The target was a protein from Candidatus Magasanikbacteria that contains a pseudouridine synthase RsuA/RluA-like domain, and the sequence used may cover only one domain of it.

Target sequence: METKPQKNPKIYIALNKPVDYSVSTDGEQNLLVSDLIIKENYAGNYNKDLNAKDYFINAPDKDSEGLAILTNDQGASAWFARLYCEYELTIGRPLIRDAKKVLEAGMNIDGEFFPGIKIKREFNKGKRTIITINLKGKETRIRRMFGRLGYNISIIRRTKIGKLKLGTLPVGKWQLAKKEEVV

The binder was a nanobody of 125 residues, with three variable loops, CDR1, CDR2 and CDR3.

Starting sequence: QVQLVESGGGSVQAGGSLRLSCAASGSTSRIAMMGWFRQAPGKEREGVAALILHTRKTYYADSVKGRFTVSLDNAKNTVYLQMNSLKPEDTALYYCAADDRAPKNLLEPENYAYWGQGTQVTVSA

Structure prediction before any mutation:
């Protein structure tokens, strides 16, 4: 570093996270989201080398997949906390009306209130149902709320963070974004 | 479904080298890991080397560390095993395997759903 502070360019990375990758180790994990930011995984027309060590990371949970953000923007924790994210969920049967009402109203689980989840779309195909939801806050409440109502979720995929869509970004690949495309 | 086709096996004298290839085809977009396994006559199948596709991280059995190298040609969905300084005890039928999940132990055969038919490696004294 120079003797005077220099403005570091703020970099924003969109990643399509595979299942089984985590943000940090809990002593058992060998698969880190940050390890995916290698030049071979850049989704552009040419390789791009970028060191994302120590970046802020917000990614789908280990058992989930889809859109993650990595950034050296020191304000990211604060502005991310205000964003809504979209998820596609795959479940084995349609939501019955009473379950949808409970999910949208919110639920008490083990003495904790979980705010409602907005159901944006439901599409039925054979024995599978694809549900698009919008929520703010921790992803872990999705599995807990659906699970309490007897719905096992086979796939959770984050498809949107704020304004930023996952789009056609392939699994395990990353690309650059601008703050204005997210917030 | 995923299909795995091994090639590159053969006979070589001790100290020699061979390079095995495993080409993956079919529904390969969700493959997370690929590995090499071997089975000698009268022995159980054992893990040799494995690779996590998305990070290129590699894992090796202690018996082959420093001698074998696993690598990936991502454009061709092909994994290689470069085997150097071969020993008679490396003689075995070598299998390629793949799975959609990358669990903690990548050298355990039970963690792999897809398997090739195998290619024979014979190392003479």
């Amino acid at each position: 570093m120079e003797t005077k502070p220099q403005k570091n360019p703020k970099i924003y990375i969109a990643l399509n996270k595979p299942v089984d990758y985590s943000v940090s180790t809990d002593g058992e994990q060998n698969l880190l989201v940050s390890d995916l930011i290698i030049k071979e995984n850049y989704a552009g027309n040419y390789n791009k080398d970028l060191n994302a060590k120590d970046y802020f990371i917000n990614a789908p949970d280990k058992d989930s997949e889809g859109l993650a953000i990595l950034t050296n923007d020191q304000g990211a924790s604060a502005w991310f906390a205000r964003l809504y994210c979209e998820y596609e969920l795959t479940i084995g049967r349609p939501l019955i009306r009473d379950a949808k009402k409970v999910l949208e109203a919110g639920m008490n689980i083990d003495g904790e209130f979980f705010p409602g989840i907005k159901i944006k779309r439901e599409f039925n195909k054979g024995k599978r149902t694809i549900i698009t939801i919008n929520l703010k806050g921790k992803e872990t409440r999705i599995r807990r709320m659906f699970g309490r109502l007897g719905y096992n979720i086979s796939i959770i995929r984050r498809t949107k963070i704020g304004k930023l869509k996952l789009g056609t970004l392939p699994v395990g690949k990353w690309q650059l974004a601008k703050k204005e495309e997210v917030v | 479904q995923v299909q795995l086709v091994e090639s590159g096996g053969g006979s070589v004298q001790a100290g020699g080298s061979l390079r095995l290839s495993c080409a993956a085809s079919g529904s390969t977009s969700r493959i997370a890991m690929m590995g090499w396994f071997r089975q000698a006559p009268g022995k159980e199948r054992e893990g040799v080397a494995a690779l996590i596709l998305h990070t290129r991280k590699t894992y090796y059995a202690d018996s082959v560390k420093g001698r074998f190298t696993v690598s990936l040609d991502n454009a061709k969905n092909t994994v290689y095993l470069q085997m150097n300084s071969l020993k008679p005890e490396d003689t075995a039928l070598y299998y390629c395997a793949a799975d959609d999940r990358a669990p903690k132990n990548l050298l355990e055969p039970e963690n792999y759903a897809y398997w090739g038919q195998g290619t024979q490696v014979t190392v003479s004294a």

The site on the target was built largely from loops, together with helical residues D35, L36, E40 and N41 and strand residue G172. It mixed acidic, polar and hydrophobic side chains. Numbering runs sequentially along each chain and follows no antibody scheme.

All structures here were modeled, so every effect on binding is a prediction, not a measurement. Each step altered the current lead, the best design up to that point. Substitutions always refer to the nanobody.

Step 1 made T55R in CDR2. The starting design had no reliable pose on the target, so T55 had no known partner. The variant came out behind in the prediction. Its position was also uncertain, leaving no contacts to explain the difference.

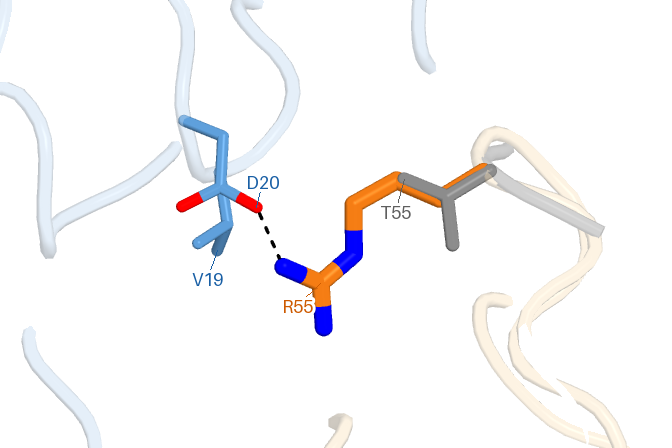
T55R near target V19 and D20 in superposed models, with the old side chain gray, the new one orange and target residues blue. Only one of the repeated predictions is pictured each time, with dashes for its possible hydrogen bonds; only those that persist from model to model count as bonds in the text.

Step 2 combined R56H in CDR2 with K104P in CDR3, replacing two basic residues whose contacts were unknown. The result was a predicted loss. No dependable pose emerged, and the effects of removing charge and stiffening a loop with proline could not be separated.

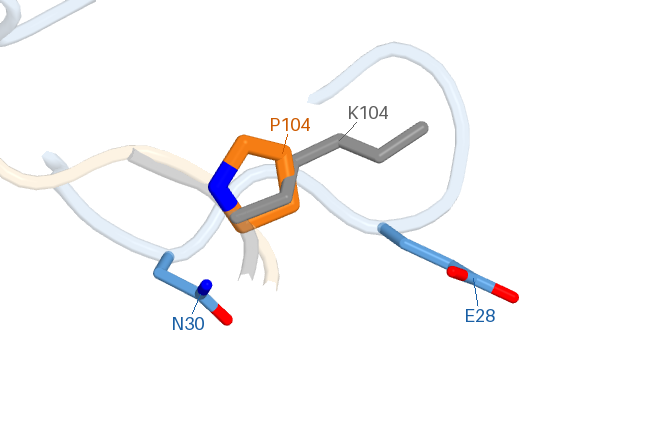
K104P, shown with target E28 and N30.

In step 3, R56N and Y59R moved a positive charge along CDR2, where neither old residue had an established contact. This pair fell behind in the prediction. The binding mode stayed unresolved and offered no explanation.

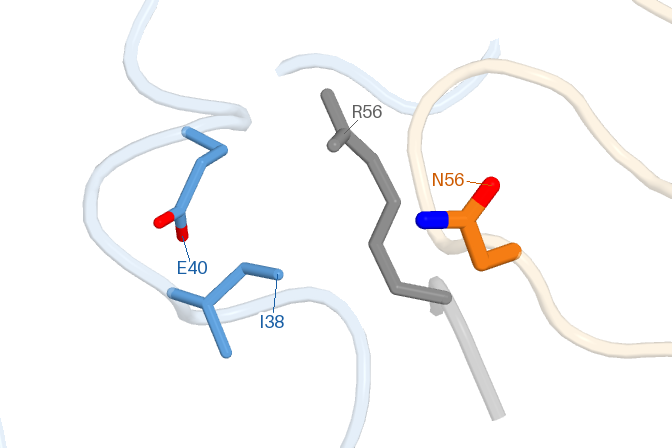
R56N, shown with target I38 and E40.

Step 4 tried two conservative CDR2 substitutions, I52L and K57R, again at positions without known partners. A predicted loss followed, still without a trustworthy pose. The starting design remained the current lead.

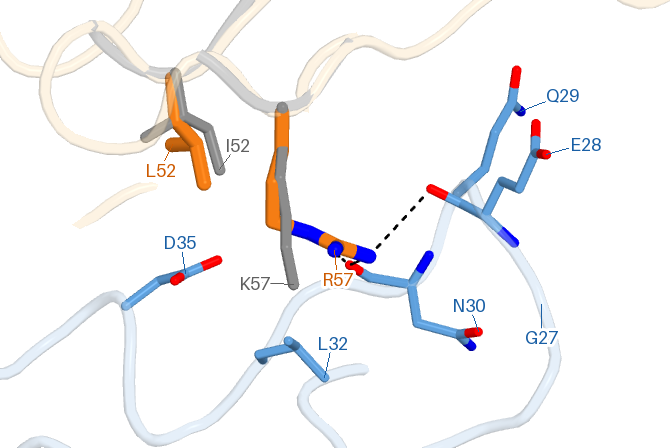
I52L and K57R in superposed models, with target residues including Q29, N30 and D35.

Step 5 paired I52D with H54Y in CDR2, where neither I52 nor H54 had defined contacts. The outcome was a large predicted gain, and this variant became the current lead.

The nanobody now had a credible pose. Its D52 formed a hydrogen bond to target Y21, while its Y54 lay against target P18, Y21, L36, V171 and G172 and made a backbone hydrogen bond with N41. A broad aromatic ring suits such a mostly nonpolar patch, and a carboxylate is a good partner for a tyrosine hydroxyl. The two probably anchored the loop, though the credit could not be divided between them.

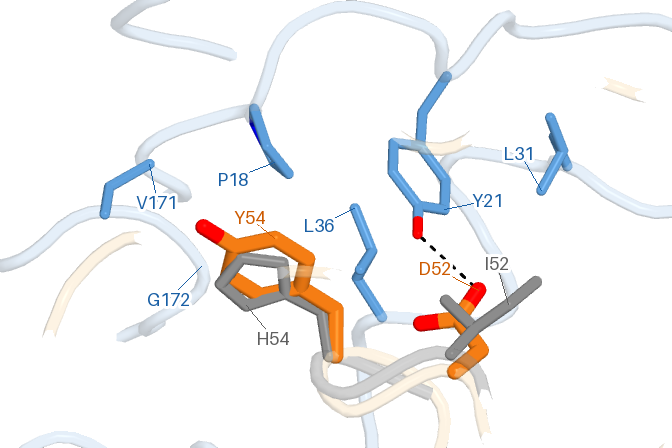
I52D and H54Y, with target P18, Y21, L31, L36, V171 and G172.

Step 6 introduced Y59D in CDR2 and K104N in CDR3. Y59 had only grazed target N30, and K104 had only grazed target E28. The variant came out far behind in the prediction, and the pose became uncertain. Together the substitutions made the binder more negative, which may have been unfavorable beside the target's acidic residues.

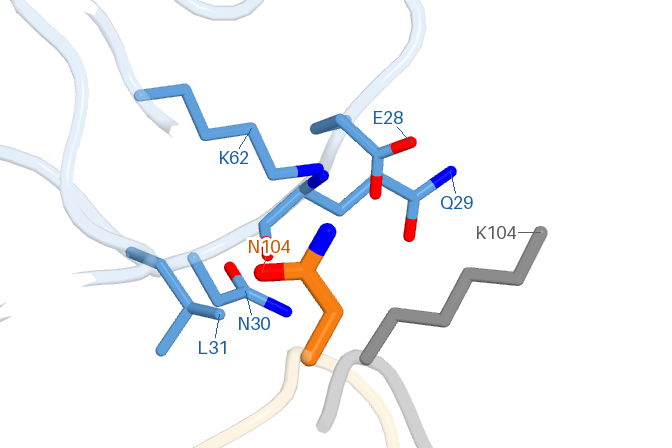
K104N in superposed models, with target residues including E28, Q29 and N30.

Step 7 joined T55D to the CDR3 substitution R101K. T55 had rested against target D35, while R101 had both packed against target D20 and formed a salt bridge with it. The predicted loss was large, and no reliable pose survived. An aspartate at 55 could have been repelled by D35, and lysine lacks arginine's flat guanidinium group, but neither effect was isolated.

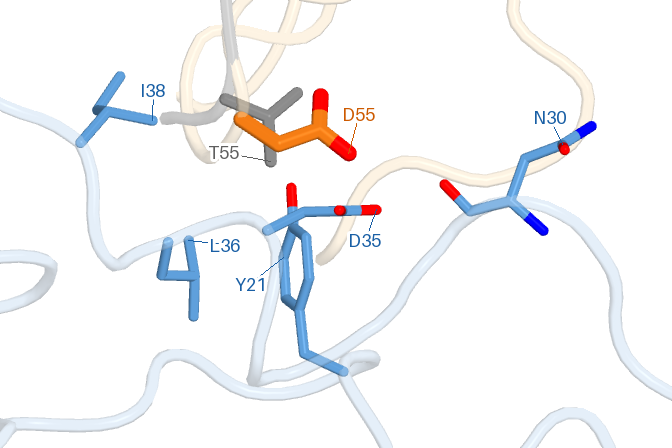
T55D in superposed models, with target residues including Y21, D35 and L36.

Step 8 made R30L in CDR1, where the arginine had formed a salt bridge with target E65. This single substitution produced a large predicted loss and left the nanobody without a secure position. Leucine cannot pair with a carboxylate, so the salt bridge was probably important in holding the pose.

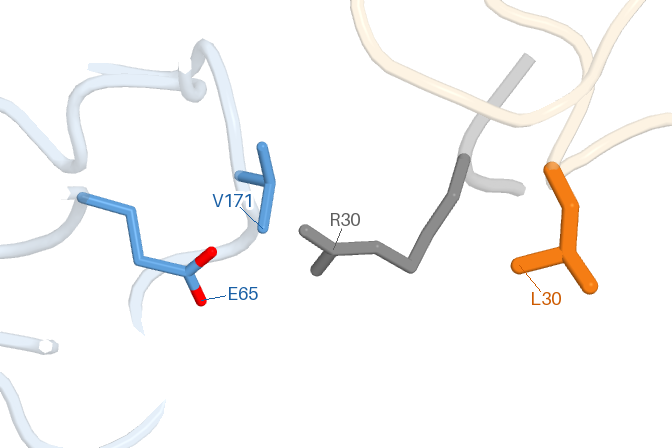
R30L, shown with target E65 and V171.

In step 9, P103Y replaced a CDR3 proline that lightly brushed target L31. The variant came out ahead in the prediction and took over as the current lead. The tyrosine made only the same marginal contact, so the contacts did not explain the gain. Removing proline's backbone constraint may have helped the loop settle.

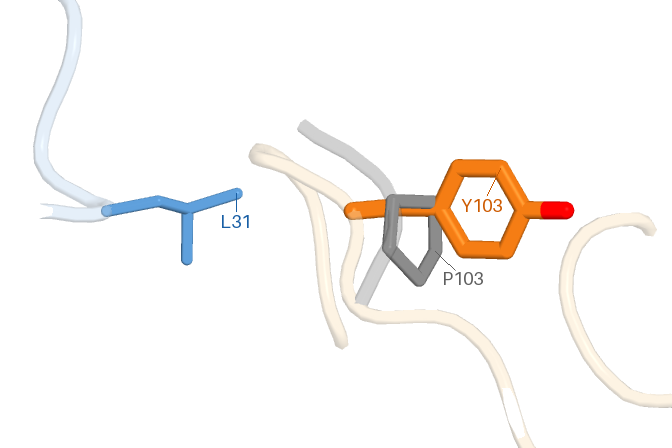
P103Y, shown with target L31.

Step 10 tested K57N in CDR2, at a lysine that formed a salt bridge with target D35. It brought a predicted loss. Asparagine hardly reached D35, and being shorter and neutral, it probably could not make up for the missing charge pair.

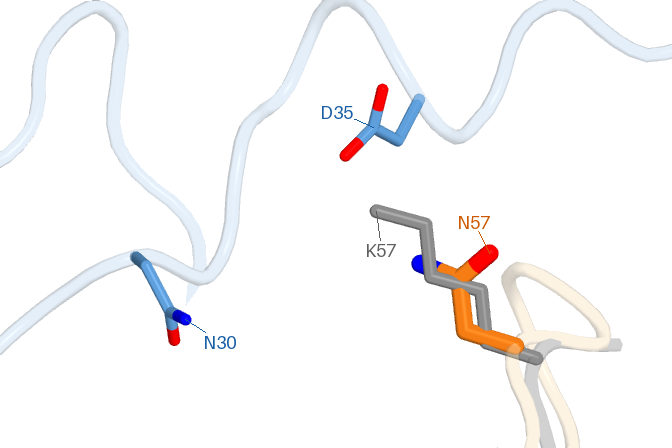
K57N, shown with target N30 and D35.

Step 11 reversed a charge in CDR3 with D100R. The aspartate had no persistent contact with the target. A predicted gain resulted, and the substitution joined I52D, H54Y and P103Y in the current lead.

R100 had no persistent contact either, but nearby binder residue A102 now packed against target D20. The benefit therefore seemed indirect: the loop may have shifted, or the more positive binder may have better complemented an acidic site.

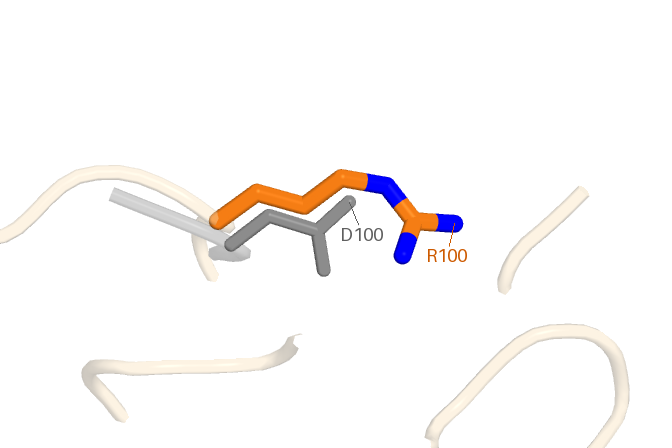
D100R, with no target residue close enough to be drawn.

Step 12 made K104W. In the current lead, K104 lay along target Q29 and made a backbone hydrogen bond with target N30. The variant came out behind in the prediction. Tryptophan still packed against Q29, but the hydrogen bond disappeared, as did the packing of binder A102 against D20. The bulky, uncharged ring may have nudged CDR3 out of place.

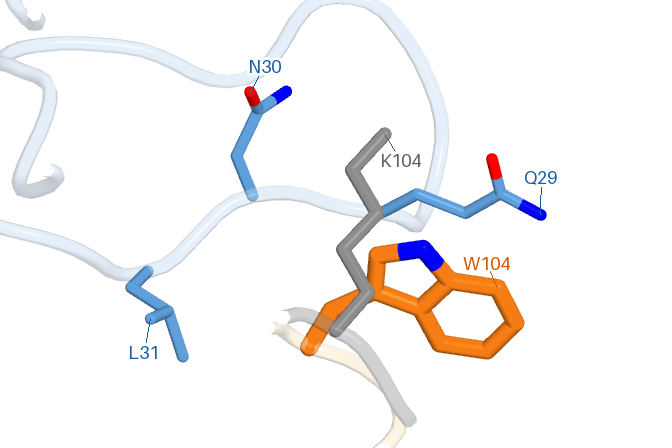
K104W, shown with target Q29, N30 and L31.

Step 13 enlarged a CDR3 side chain with A102F. The alanine had nestled against target D20, Y21 and L31, with a backbone hydrogen bond to D20. The prediction showed a large loss.

Phenylalanine kept that bond and the packing against D20 and L31, but lost Y21, which binder T55 now touched. Binder R101 also stopped packing against D20, and K104 lost its hydrogen bond with N30. The space was probably too tight for a ring, so that the neighboring residues were displaced.

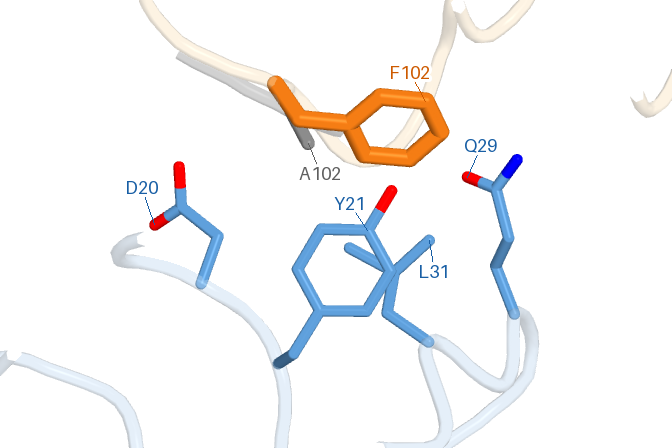
A102F, shown with target D20, Y21, Q29 and L31.

Step 14 tried Y59R on its own, at a tyrosine that by now formed a hydrogen bond with target N30. The variant was about level in the prediction, and the current lead was kept. Arginine found no lasting partner, and binder K104 also lost its bond to N30. Either these bonds contributed little here, or the added positive charge offset their loss.

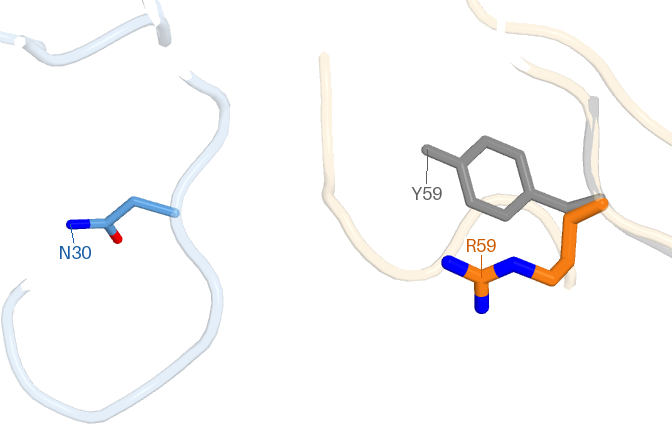
Y59R, shown with target N30.

Step 15 combined Y54V and R56Y in CDR2. Y54 had covered the target patch of P18, Y21, L36, V171 and G172, with a backbone hydrogen bond to N41, and R56 had lain against target I38 and E40. A large predicted loss followed, with no dependable pose. Valine was probably too small to span the patch, although removing the positive charge beside E40 may also have mattered.

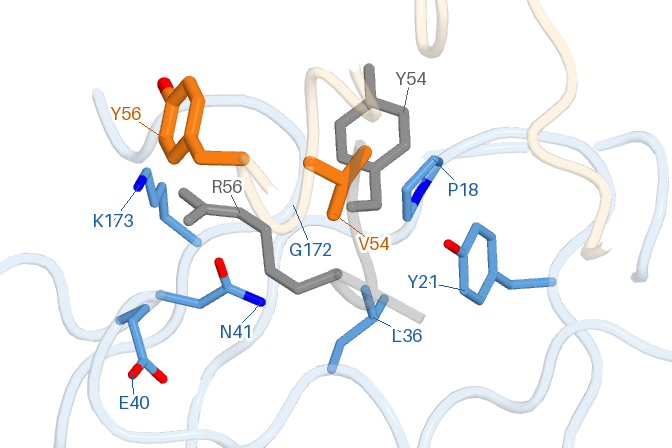
Y54V and R56Y, with target residues including P18, Y21, L36, E40 and N41.

Step 16 made R30F and Y54T, replacing the arginine paired with target E65 and the tyrosine on the nonpolar patch. The variant finished far behind in the prediction, and its pose was unresolved. Phenylalanine cannot form a salt bridge, and threonine offers little surface for packing. Since R30L alone had been enough to unsettle the pose, this step could not show how much Y54T contributed.

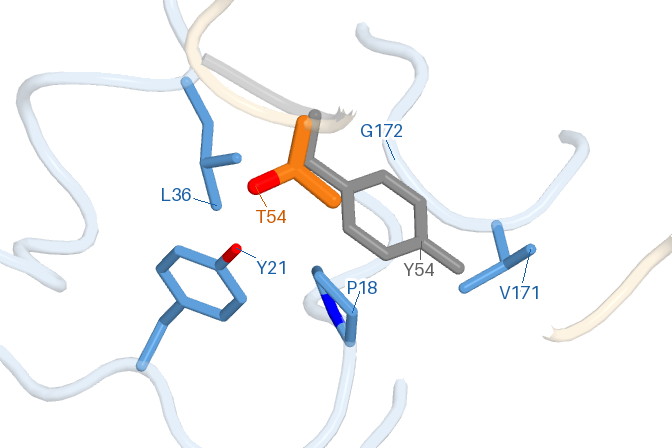
Y54T in a superposed model, with target P18, Y21, L36, V171 and G172.

Step 17 introduced Y103L, where the tyrosine skimmed target N30 and L31. There was a predicted loss. Leucine made similarly faint contacts, with Q29 and L31, and the backbone hydrogen bond between binder K104 and N30 disappeared. Tyrosine had now outperformed both proline and leucine, which suggested that the ring itself helped to support the loop.

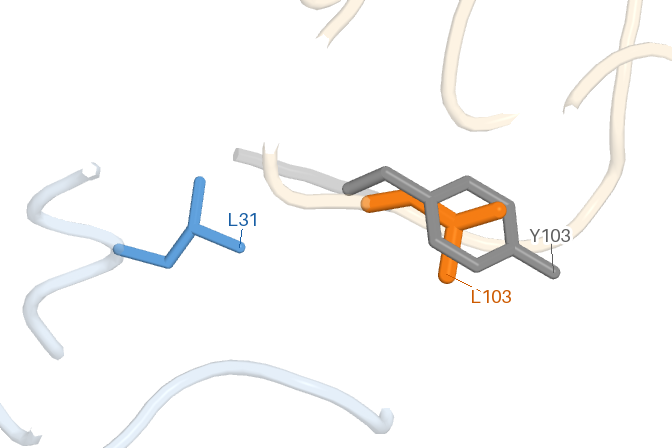
Y103L, shown with target L31.

Step 18 paired R101K with K104L. R101 had supplied packing and a salt bridge to target D20, and K104 had supplied packing against Q29 and the backbone hydrogen bond with N30. The pair came out behind in the prediction.

K101 kept the salt bridge without the packing, while L104 touched Q29, N30 and L31 but lacked the hydrogen bond. Wider nonpolar contact apparently did not compensate. Because the pose survived R101K here, T55D became the likelier cause of the collapse in step 7, although the background sequences differed.

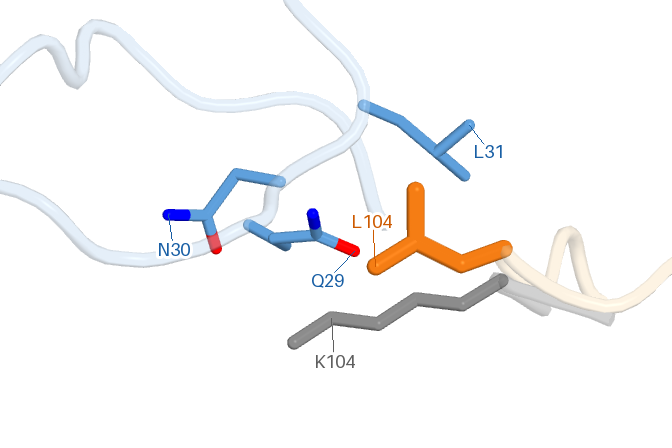
K104L, shown with target Q29, N30 and L31.

The best design overall was the one from step 11, carrying I52D, H54Y, D100R and P103Y. It came out far ahead of the start in the prediction, with a confidently modeled interface.

Final sequence: QVQLVESGGGSVQAGGSLRLSCAASGSTSRIAMMGWFRQAPGKEREGVAALDLYTRKTYYADSVKGRFTVSLDNAKNTVYLQMNSLKPEDTALYYCAADRRAYKNLLEPENYAYWGQGTQVTVSA

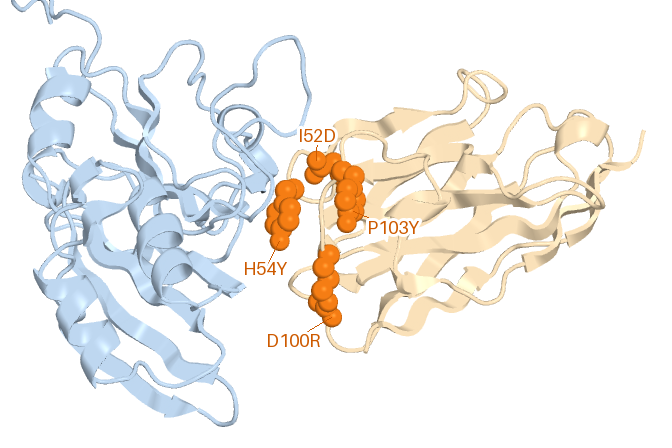
The final complex, with the target pale blue, the binder pale orange and the side chains that differ from the start as orange spheres.

Against this target, the predictions favored an aromatic anchor supported by charge pairs. In CDR2, binder Y54 covered the patch of target P18, Y21, L36, V171 and G172, while D52 supplied a hydrogen bond to Y21; their benefit was seen only as a pair. Basic binder residues met the target's acids: R30 with E65, K57 with D35 and R101 with D20. Single substitutions supported the first two of these pairs. Binder R56 packed against I38 and E40, and T55 against D35, though neither was tested alone in this pose.

In CDR3, the predictions favored a small side chain at 102, close against target D20, Y21 and L31, and lysine at 104, with its backbone hydrogen bond to N30. Arginine at 100 and tyrosine at 103 helped despite little or no direct contact, and CDR2 position 59 accepted either tyrosine or arginine. The predictions argued against uncharged replacements at 30 and 57 and against bulky rings at 102 and 104. Less certainly, because they were tested only in pairs, they also disfavored small side chains at 54 and acidic ones at 55 or 59.